# Editing a nanobody against a DUF952 protein

The target is a DUF952 domain-containing protein from Alphaproteobacteria, possibly a single domain of it.

Target sequence: MIENTPEFVYRLASAEEWRQAQETGALPRRDIDVKDGYFHLSTREQALKTARLHFAGATDLVALEIPLAAIADKVKFELAPKRGEAFPHYHGDLLSSHVRKAIRLEPNGAAFSFGGDQ

Starting nanobody: QVQLQESGGGLVQAGGSLRLSCAASGNTISRYIVGWYRQAPGKEREFVASIDSRGKTNYADSVKGRFTISRDNAKNTVYLQMNSLKPEDTAVYYCAVIVMFSGGRAYLVTYWGQGTQVTVSS

A model of the two together, with the target as the first chain:
Amino acid sequence: MIENTPEFVYRLASAEEWRQAQETGALPRRDIDVKDGYFHLSTREQALKTARLHFAGATDLVALEIPLAAIADKVKFELAPKRGEAFPHYHGDLLSSHVRKAIRLEPNGAAFSFGGDQ
Amino acid sequence: QVQLQESGGGLVQAGGSLRLSCAASGNTISRYIVGWYRQAPGKEREFVASIDSRGKTNYADSVKGRFTISRDNAKNTVYLQMNSLKPEDTAVYYCAVIVMFSGGRAYLVTYWGQGTQVTVSS
Repeated sequence: MIENTPEFVYRLASAEEWRQAQETGALPRRDIDVKDGYFHLSTREQALKTARLHFAGATDLVALEIPLAAIADKVKFELAPKRGEAFPHYHGDLLSSHVRKAIRLEPNGAAFSFGGDQ
Repeated sequence: QVQLQESGGGLVQAGGSLRLSCAASGNTISRYIVGWYRQAPGKEREFVASIDSRGKTNYADSVKGRFTISRDNAKNTVYLQMNSLKPEDTAVYYCAVIVMFSGGRAYLVTYWGQGTQVTVSS
């Protein structure tokens, strides 16, 4: 069966991580990325729940929007059993040039929503 | 299965234009993301442009304003109009179709064309 392919995937980052990546050209790996051997990414809807579950309380969180086509040859969608859905995992170096734009995630209690560009 | 054939490459002087075509057979590509990529000698293949099923486009910074991707669904073909060409644009250009399958597990498959050479002389 063929599904609608998501146009974008997202990397959650602090504004500071994004600022540093624009200077160095590359996004840093977190401990879990190093442990697993790939960057953990999200679809748009997945990003909001990931922000709530793993970034609660953050006031400087951005979703870095990446065209899937820019990185597709090293992306694998893999099932996360605890989440019950497949998540995009990127097996290359994630470069600042891959990012189309940074979108601020606005806190709303424990949840987040997509805000304006940064 | 999808088979892709690029055409329209060749030798052109700097400042010139070329239009590449990516003709698909074996399946329609109107609902997939289609991308153009290029690989210069000694370099990794890099993203150039993409177009999705709704016609939304994305471009690498190095080609914005000079290259235009478009789609003709009636001909099952995607184009790359390349204007104001520079020697740095010299590469083999590939088209690719990105398809997501979910027959129990979601996964991506990328179908690649054979490539067409573009050479930009000064």

The site spans the target's N-terminal stretch through Phe8, the region from Pro67 to Phe77, and nearby Ala86 and Arg100. Both chains are numbered sequentially, without an antibody scheme, and every edit is in the binder. All structures and binding outcomes here are computed; none is measured.

## N58V/I98W

Q: How does N58V/I98W compare with the starting design?

A: It is predicted to bind far worse. Asn58 in CDR2 hydrogen-bonds to target Glu7 and Arg100, while Ile98 in CDR3 rests against target Ala69 and Ala72. The variant has no reliable pose. Valine cannot make those side-chain bonds, and tryptophan may be too bulky.

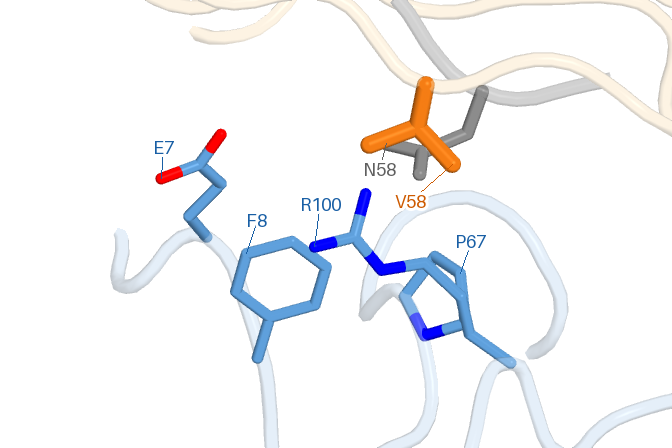
N58V near target Glu7, Phe8, Pro67 and Arg100, with the old side chain gray, the new one orange and target residues blue. Each close-up shows one of several predicted models, with close polar atoms joined by dashes; some don't hold up in repeat predictions, and the text doesn't count them.

## K56S/M100L/A106P

Q: What does K56S/M100L/A106P do?

A: It outperforms the start in silico and becomes the best design so far. In CDR2, Lys56 sits near the like charge of target Arg100; serine removes that likely repulsion and hydrogen-bonds to target Glu7. In CDR3, Leu100 keeps methionine's hold on target Thr5 and Phe77 but gives up Glu3 and Pro6. Pro106 settles against target Ala86, which alanine only grazes. Each edit's share is unknown.

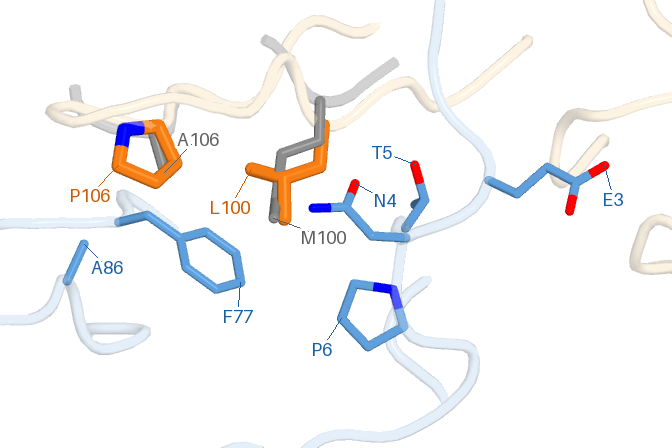
M100L and A106P with target Glu3, Thr5, Pro6, Phe77 and Ala86.

## N58Y/P106L

Q: What happens with N58Y/P106L?

A: Predicted binding is about level with the best design so far, which stays. Tyr58 trades asparagine's hydrogen bonds for packing against target Phe8, Pro67 and Arg100, and Ser56 loses its bond to Glu7. Leu106 reaches target Phe77 as well as Ala86. Added packing may offset the lost bonds.

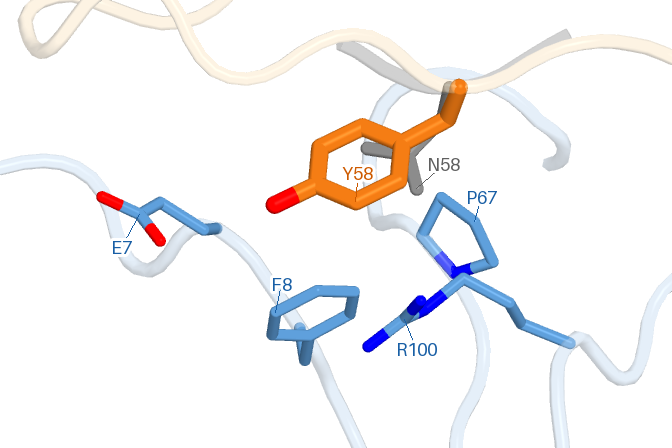
N58Y beside target Glu7, Phe8, Pro67 and Arg100.

## Y32V/I33D/V99N

Q: How does Y32V/I33D/V99N fare?

A: It underperforms by a wide margin in silico. In CDR1, Tyr32 brushes target Ile2 and Ile33 leans on Thr5, which CDR3's Val99 also skims. No dependable pose remains, perhaps because aspartate and asparagine disrupt nonpolar packing around Thr5.

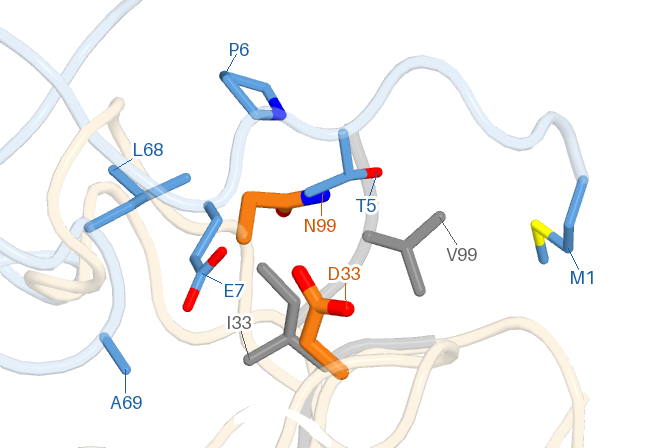
I33D and V99N, overlaid on the earlier design's pose, near target Thr5, Pro6 and Glu7.

## Y32K/F101P

Q: What is the effect of Y32K/F101P?

A: The pair is predicted to diminish binding. Lys32 gains a salt bridge to target Glu3, but proline in CDR3 loses Phe101's contact with target Met1. Ser56 and Asn58 also lose their hydrogen bonds to target Glu7, and these losses may outweigh the new bridge.

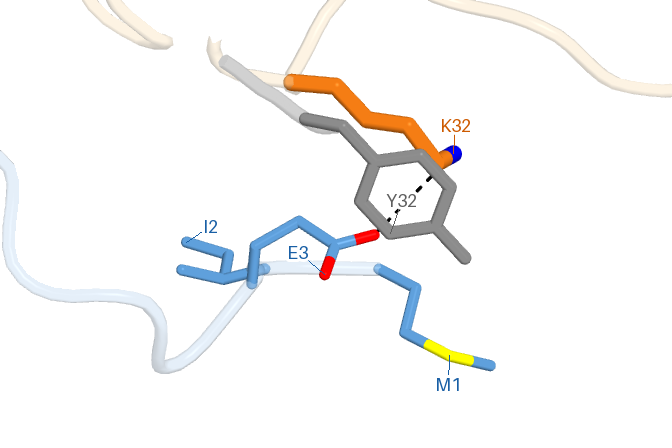
Y32K near target Met1, Ile2 and Glu3.

## N58K/S102L

Q: Where does N58K/S102L leave binding?

A: It is predicted to be much worse. Lys58 still touches target Pro67 but bonds to neither Glu7 nor Arg100, and Ser56 releases Glu7. New packing, by CDR3's Leu102 on target Glu3 and Ile33 on Glu7, apparently cannot compensate.

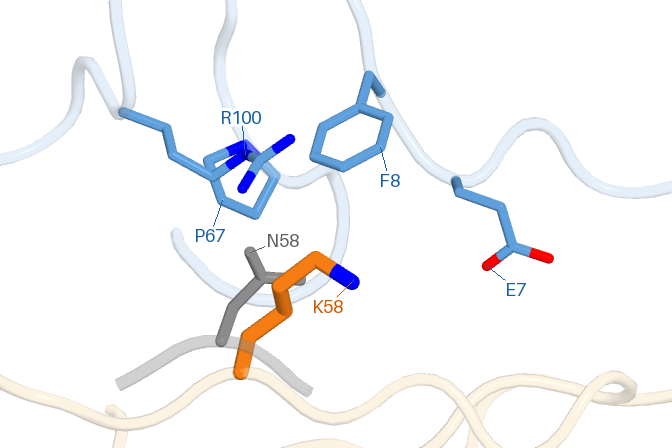
N58K with target Glu7, Phe8, Pro67 and Arg100.

## Y32T/I98R

Q: What follows from Y32T/I98R?

A: This variant underperforms heavily in silico and has no trustworthy pose. Tyr32 has only a faint contact with target Ile2 to lose. The likelier problem is a long, charged arginine replacing Ile98 against nonpolar target Ala69 and Ala72, though the edits are not separated.

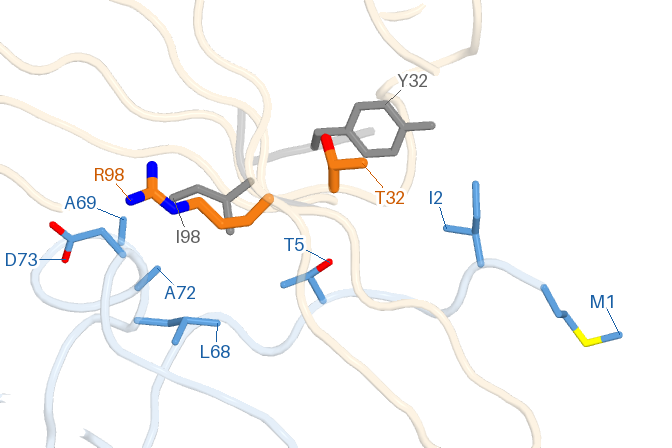
I98R and Y32T with target Ile2, Thr5, Ala69 and Ala72.

## N27Y/S50T

Q: How does the design respond to N27Y/S50T?

A: It is predicted to bind far worse, with no reliable pose. Asn27 in CDR1 makes no lasting target contact, and Ser50 in CDR2 only grazes target Ala69. The contacts do not explain so large a drop.

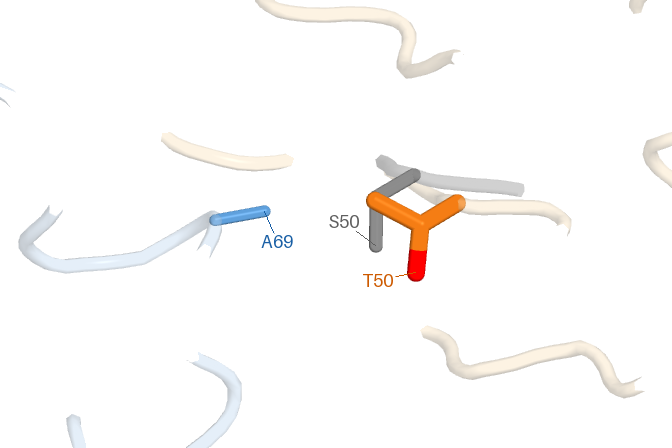
S50T next to target Ala69.

## G103R/T110V

Q: What does G103R/T110V change?

A: It is predicted to boost binding, and both CDR3 edits carry forward. Thr110 scarcely reaches target Ala72, whereas valine packs against it. Swapping a hydroxyl for a methyl plausibly suits this nonpolar spot. Neither Gly103 nor Arg103 holds a target contact, but an indirect contribution remains possible.

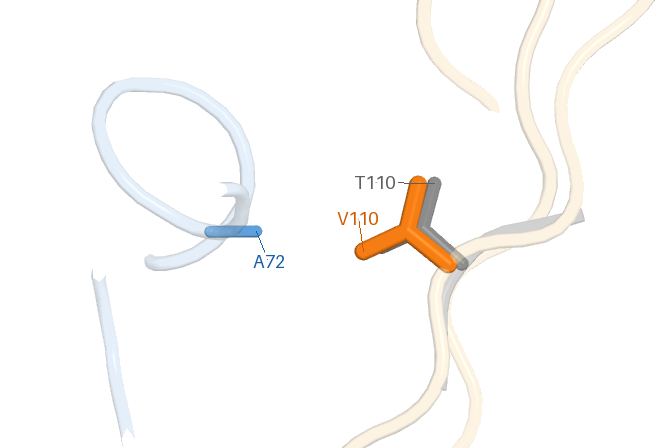
T110V beside target Ala72.

## R54N/I98K/L100I

Q: How does R54N/I98K/L100I compare with the best design so far?

A: It underperforms sharply in silico and yields no dependable pose. Asparagine cannot keep the salt bridge from CDR2's Arg54 to target Glu7. Lysine brings charge to Ile98's place against target Ala69 and Ala72, and isoleucine reshapes the side chain lying on target Thr5 and Phe77. Any of these could contribute.

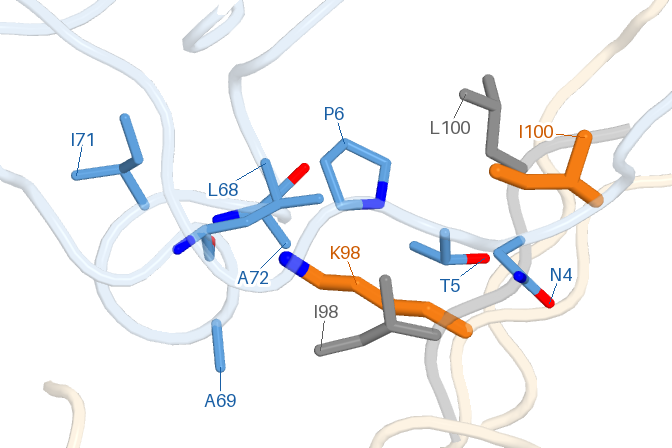
L100I and I98K, overlaid on the earlier design's pose, near target Thr5, Pro6, Ala69 and Ala72.

## N58R/L108A

Q: What comes of N58R/L108A?

A: The edits are predicted to diminish binding greatly, leaving the pose uncertain. Arginine replaces Asn58's hydrogen bond to target Arg100 with a possible charge repulsion. In CDR3, Leu108 covers target Leu68, Ala72, Val75 and Phe77, a hydrophobic patch that alanine is probably too small to fill.

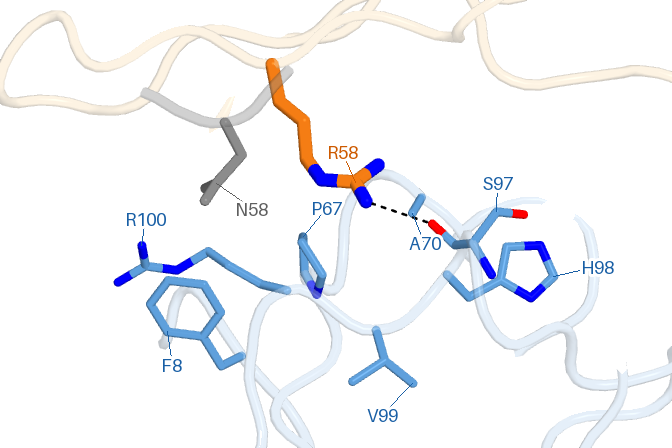
N58R near target Phe8, Pro67, Ala70 and Arg100.

## S56F/L108S

Q: How does S56F/L108S perform?

A: It is predicted to bind much worse. Phe56 touches target Glu7 without serine's hydrogen bond. Ser108 contacts target Phe77 and bonds to its backbone, but abandons Leu68, Ala72 and Val75. Leu100 also loses its backbone bond to target Thr5. Framework Trp112 gains contact with target Asp73, seemingly too little to make up the difference.

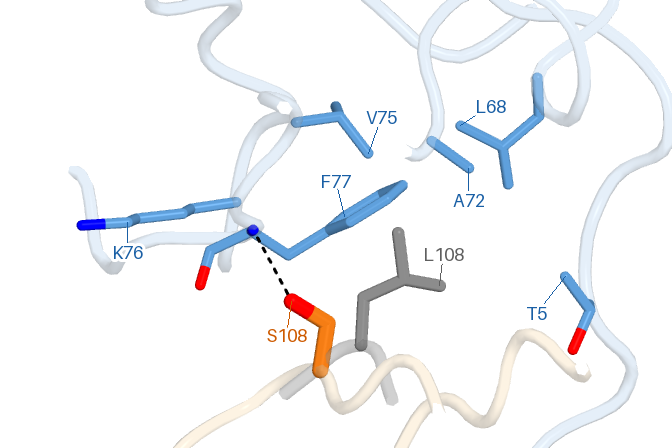
L108S with target Leu68, Ala72, Val75 and Phe77.

## D52T/F101Y

Q: What is the outcome of D52T/F101Y?

A: It outperforms the best design so far in silico and replaces it. Asp52 in CDR2 holds a negative charge close to target Glu7, while neutral threonine packs against that residue. Relieved repulsion is a likely reason, although the edit is not tested alone. Neither Phe101 nor Tyr101 keeps a steady target contact here.

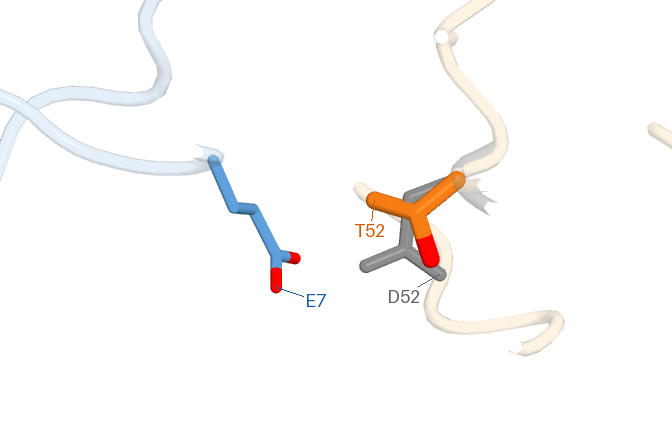
D52T beside target Glu7.

## S50P/I98L

Q: What does S50P/I98L do to binding?

A: The variant is predicted to bind far worse and lacks a reliable pose. Proline may distort the backbone where Ser50 skims target Ala69. Leucine keeps Ile98's hydrophobicity but branches differently, which may spoil the fit against target Ala69 and Ala72.

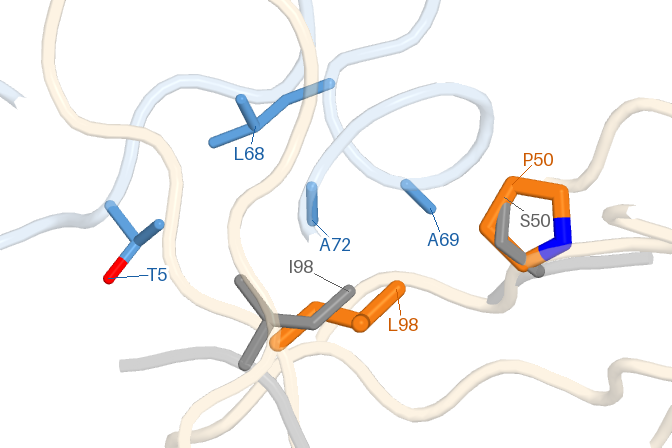
I98L and S50P, overlaid on the earlier design's pose, near target Leu68, Ala69 and Ala72.

## S56K/I98M/Y107I

Q: How does S56K/I98M/Y107I fare?

A: It underperforms severely in silico. Lys56 packs against target Phe8 and Arg100, restoring the like-charge pairing, and positions 56 and 58 both lose their hydrogen bonds to target Glu7. Met98 retains target Ala69 and Ala72, Pro106 gains Phe77, and CDR3 position 107 has no stable contact either way. The contacts suggest trouble in CDR2 without clearing the other edits.

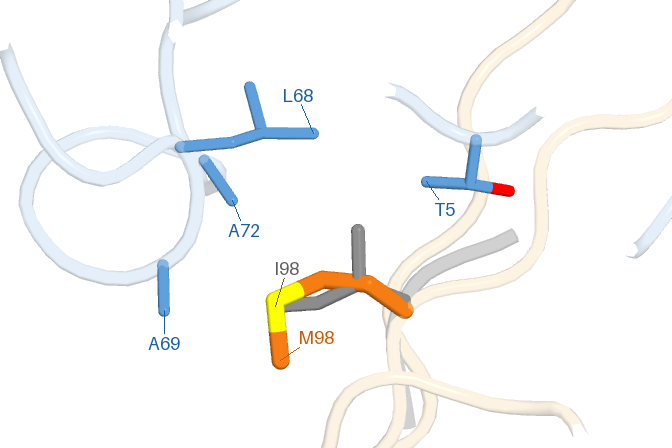
I98M with target Thr5, Leu68, Ala69 and Ala72.

## Y107W/L108V

Q: What results from Y107W/L108V?

A: The pair is predicted to diminish binding. The shorter Val108 keeps target Ala72 and Phe77 but no longer reaches Leu68 or Val75. Trp107 brushes Phe77, which tyrosine does not, but that probably cannot replace the lost packing.

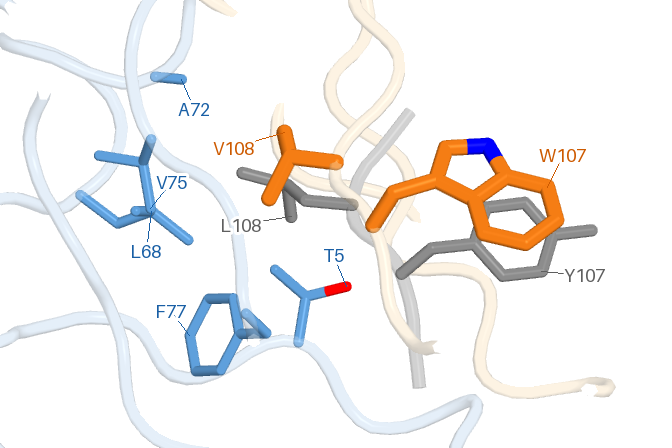
L108V and Y107W near target Leu68, Ala72, Val75 and Phe77.

## The resulting design

The best design overall carries D52T/K56S/M100L/F101Y/G103R/A106P/T110V. It is predicted to bind far better than the start, and its interface is modelled with confidence.

Final sequence: QVQLQESGGGLVQAGGSLRLSCAASGNTISRYIVGWYRQAPGKEREFVASITSRGSTNYADSVKGRFTISRDNAKNTVYLQMNSLKPEDTAVYYCAVIVLYSRGRPYLVVYWGQGTQVTVSS

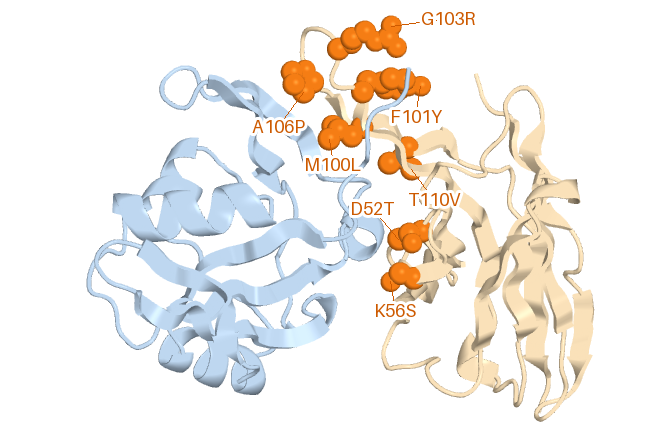
The final complex, with the target pale blue, the binder pale orange and side chains that differ from the start as orange spheres.

## What this target wants from a binder

Since every step combines edits, preferences at single positions are inferences.

Around target Glu7 and Arg100, the predictions favor small, neutral, polar binder residues: Thr52 for packing, and Ser56 and Asn58 for hydrogen bonds. They disfavor negative charge at 52 and positive charge at 56 or 58. Tyr58 appears tolerable alongside Leu106.

From target Leu68 to Phe77, they favor closely fitted aliphatic side chains: binder Ile98, Leu108 and Val110. Every variant that replaces Ile98, even with leucine or methionine, is predicted to bind far worse, and every one that shrinks Leu108 also falls back. Binder Tyr37 and Phe47 support this patch from the framework at target Ala69 and Ala70, with Trp112 at Asp73.

Binder Ile33 and Leu100 provide nonpolar packing on target Thr5, with Leu100 adding a backbone hydrogen bond, while Tyr32 meets target Ile2 and Pro106 meets Ala86. Overall, the predictions favor removing like charges and extending nonpolar contact while preserving the existing hydrophobic fit and the bonds to Glu7.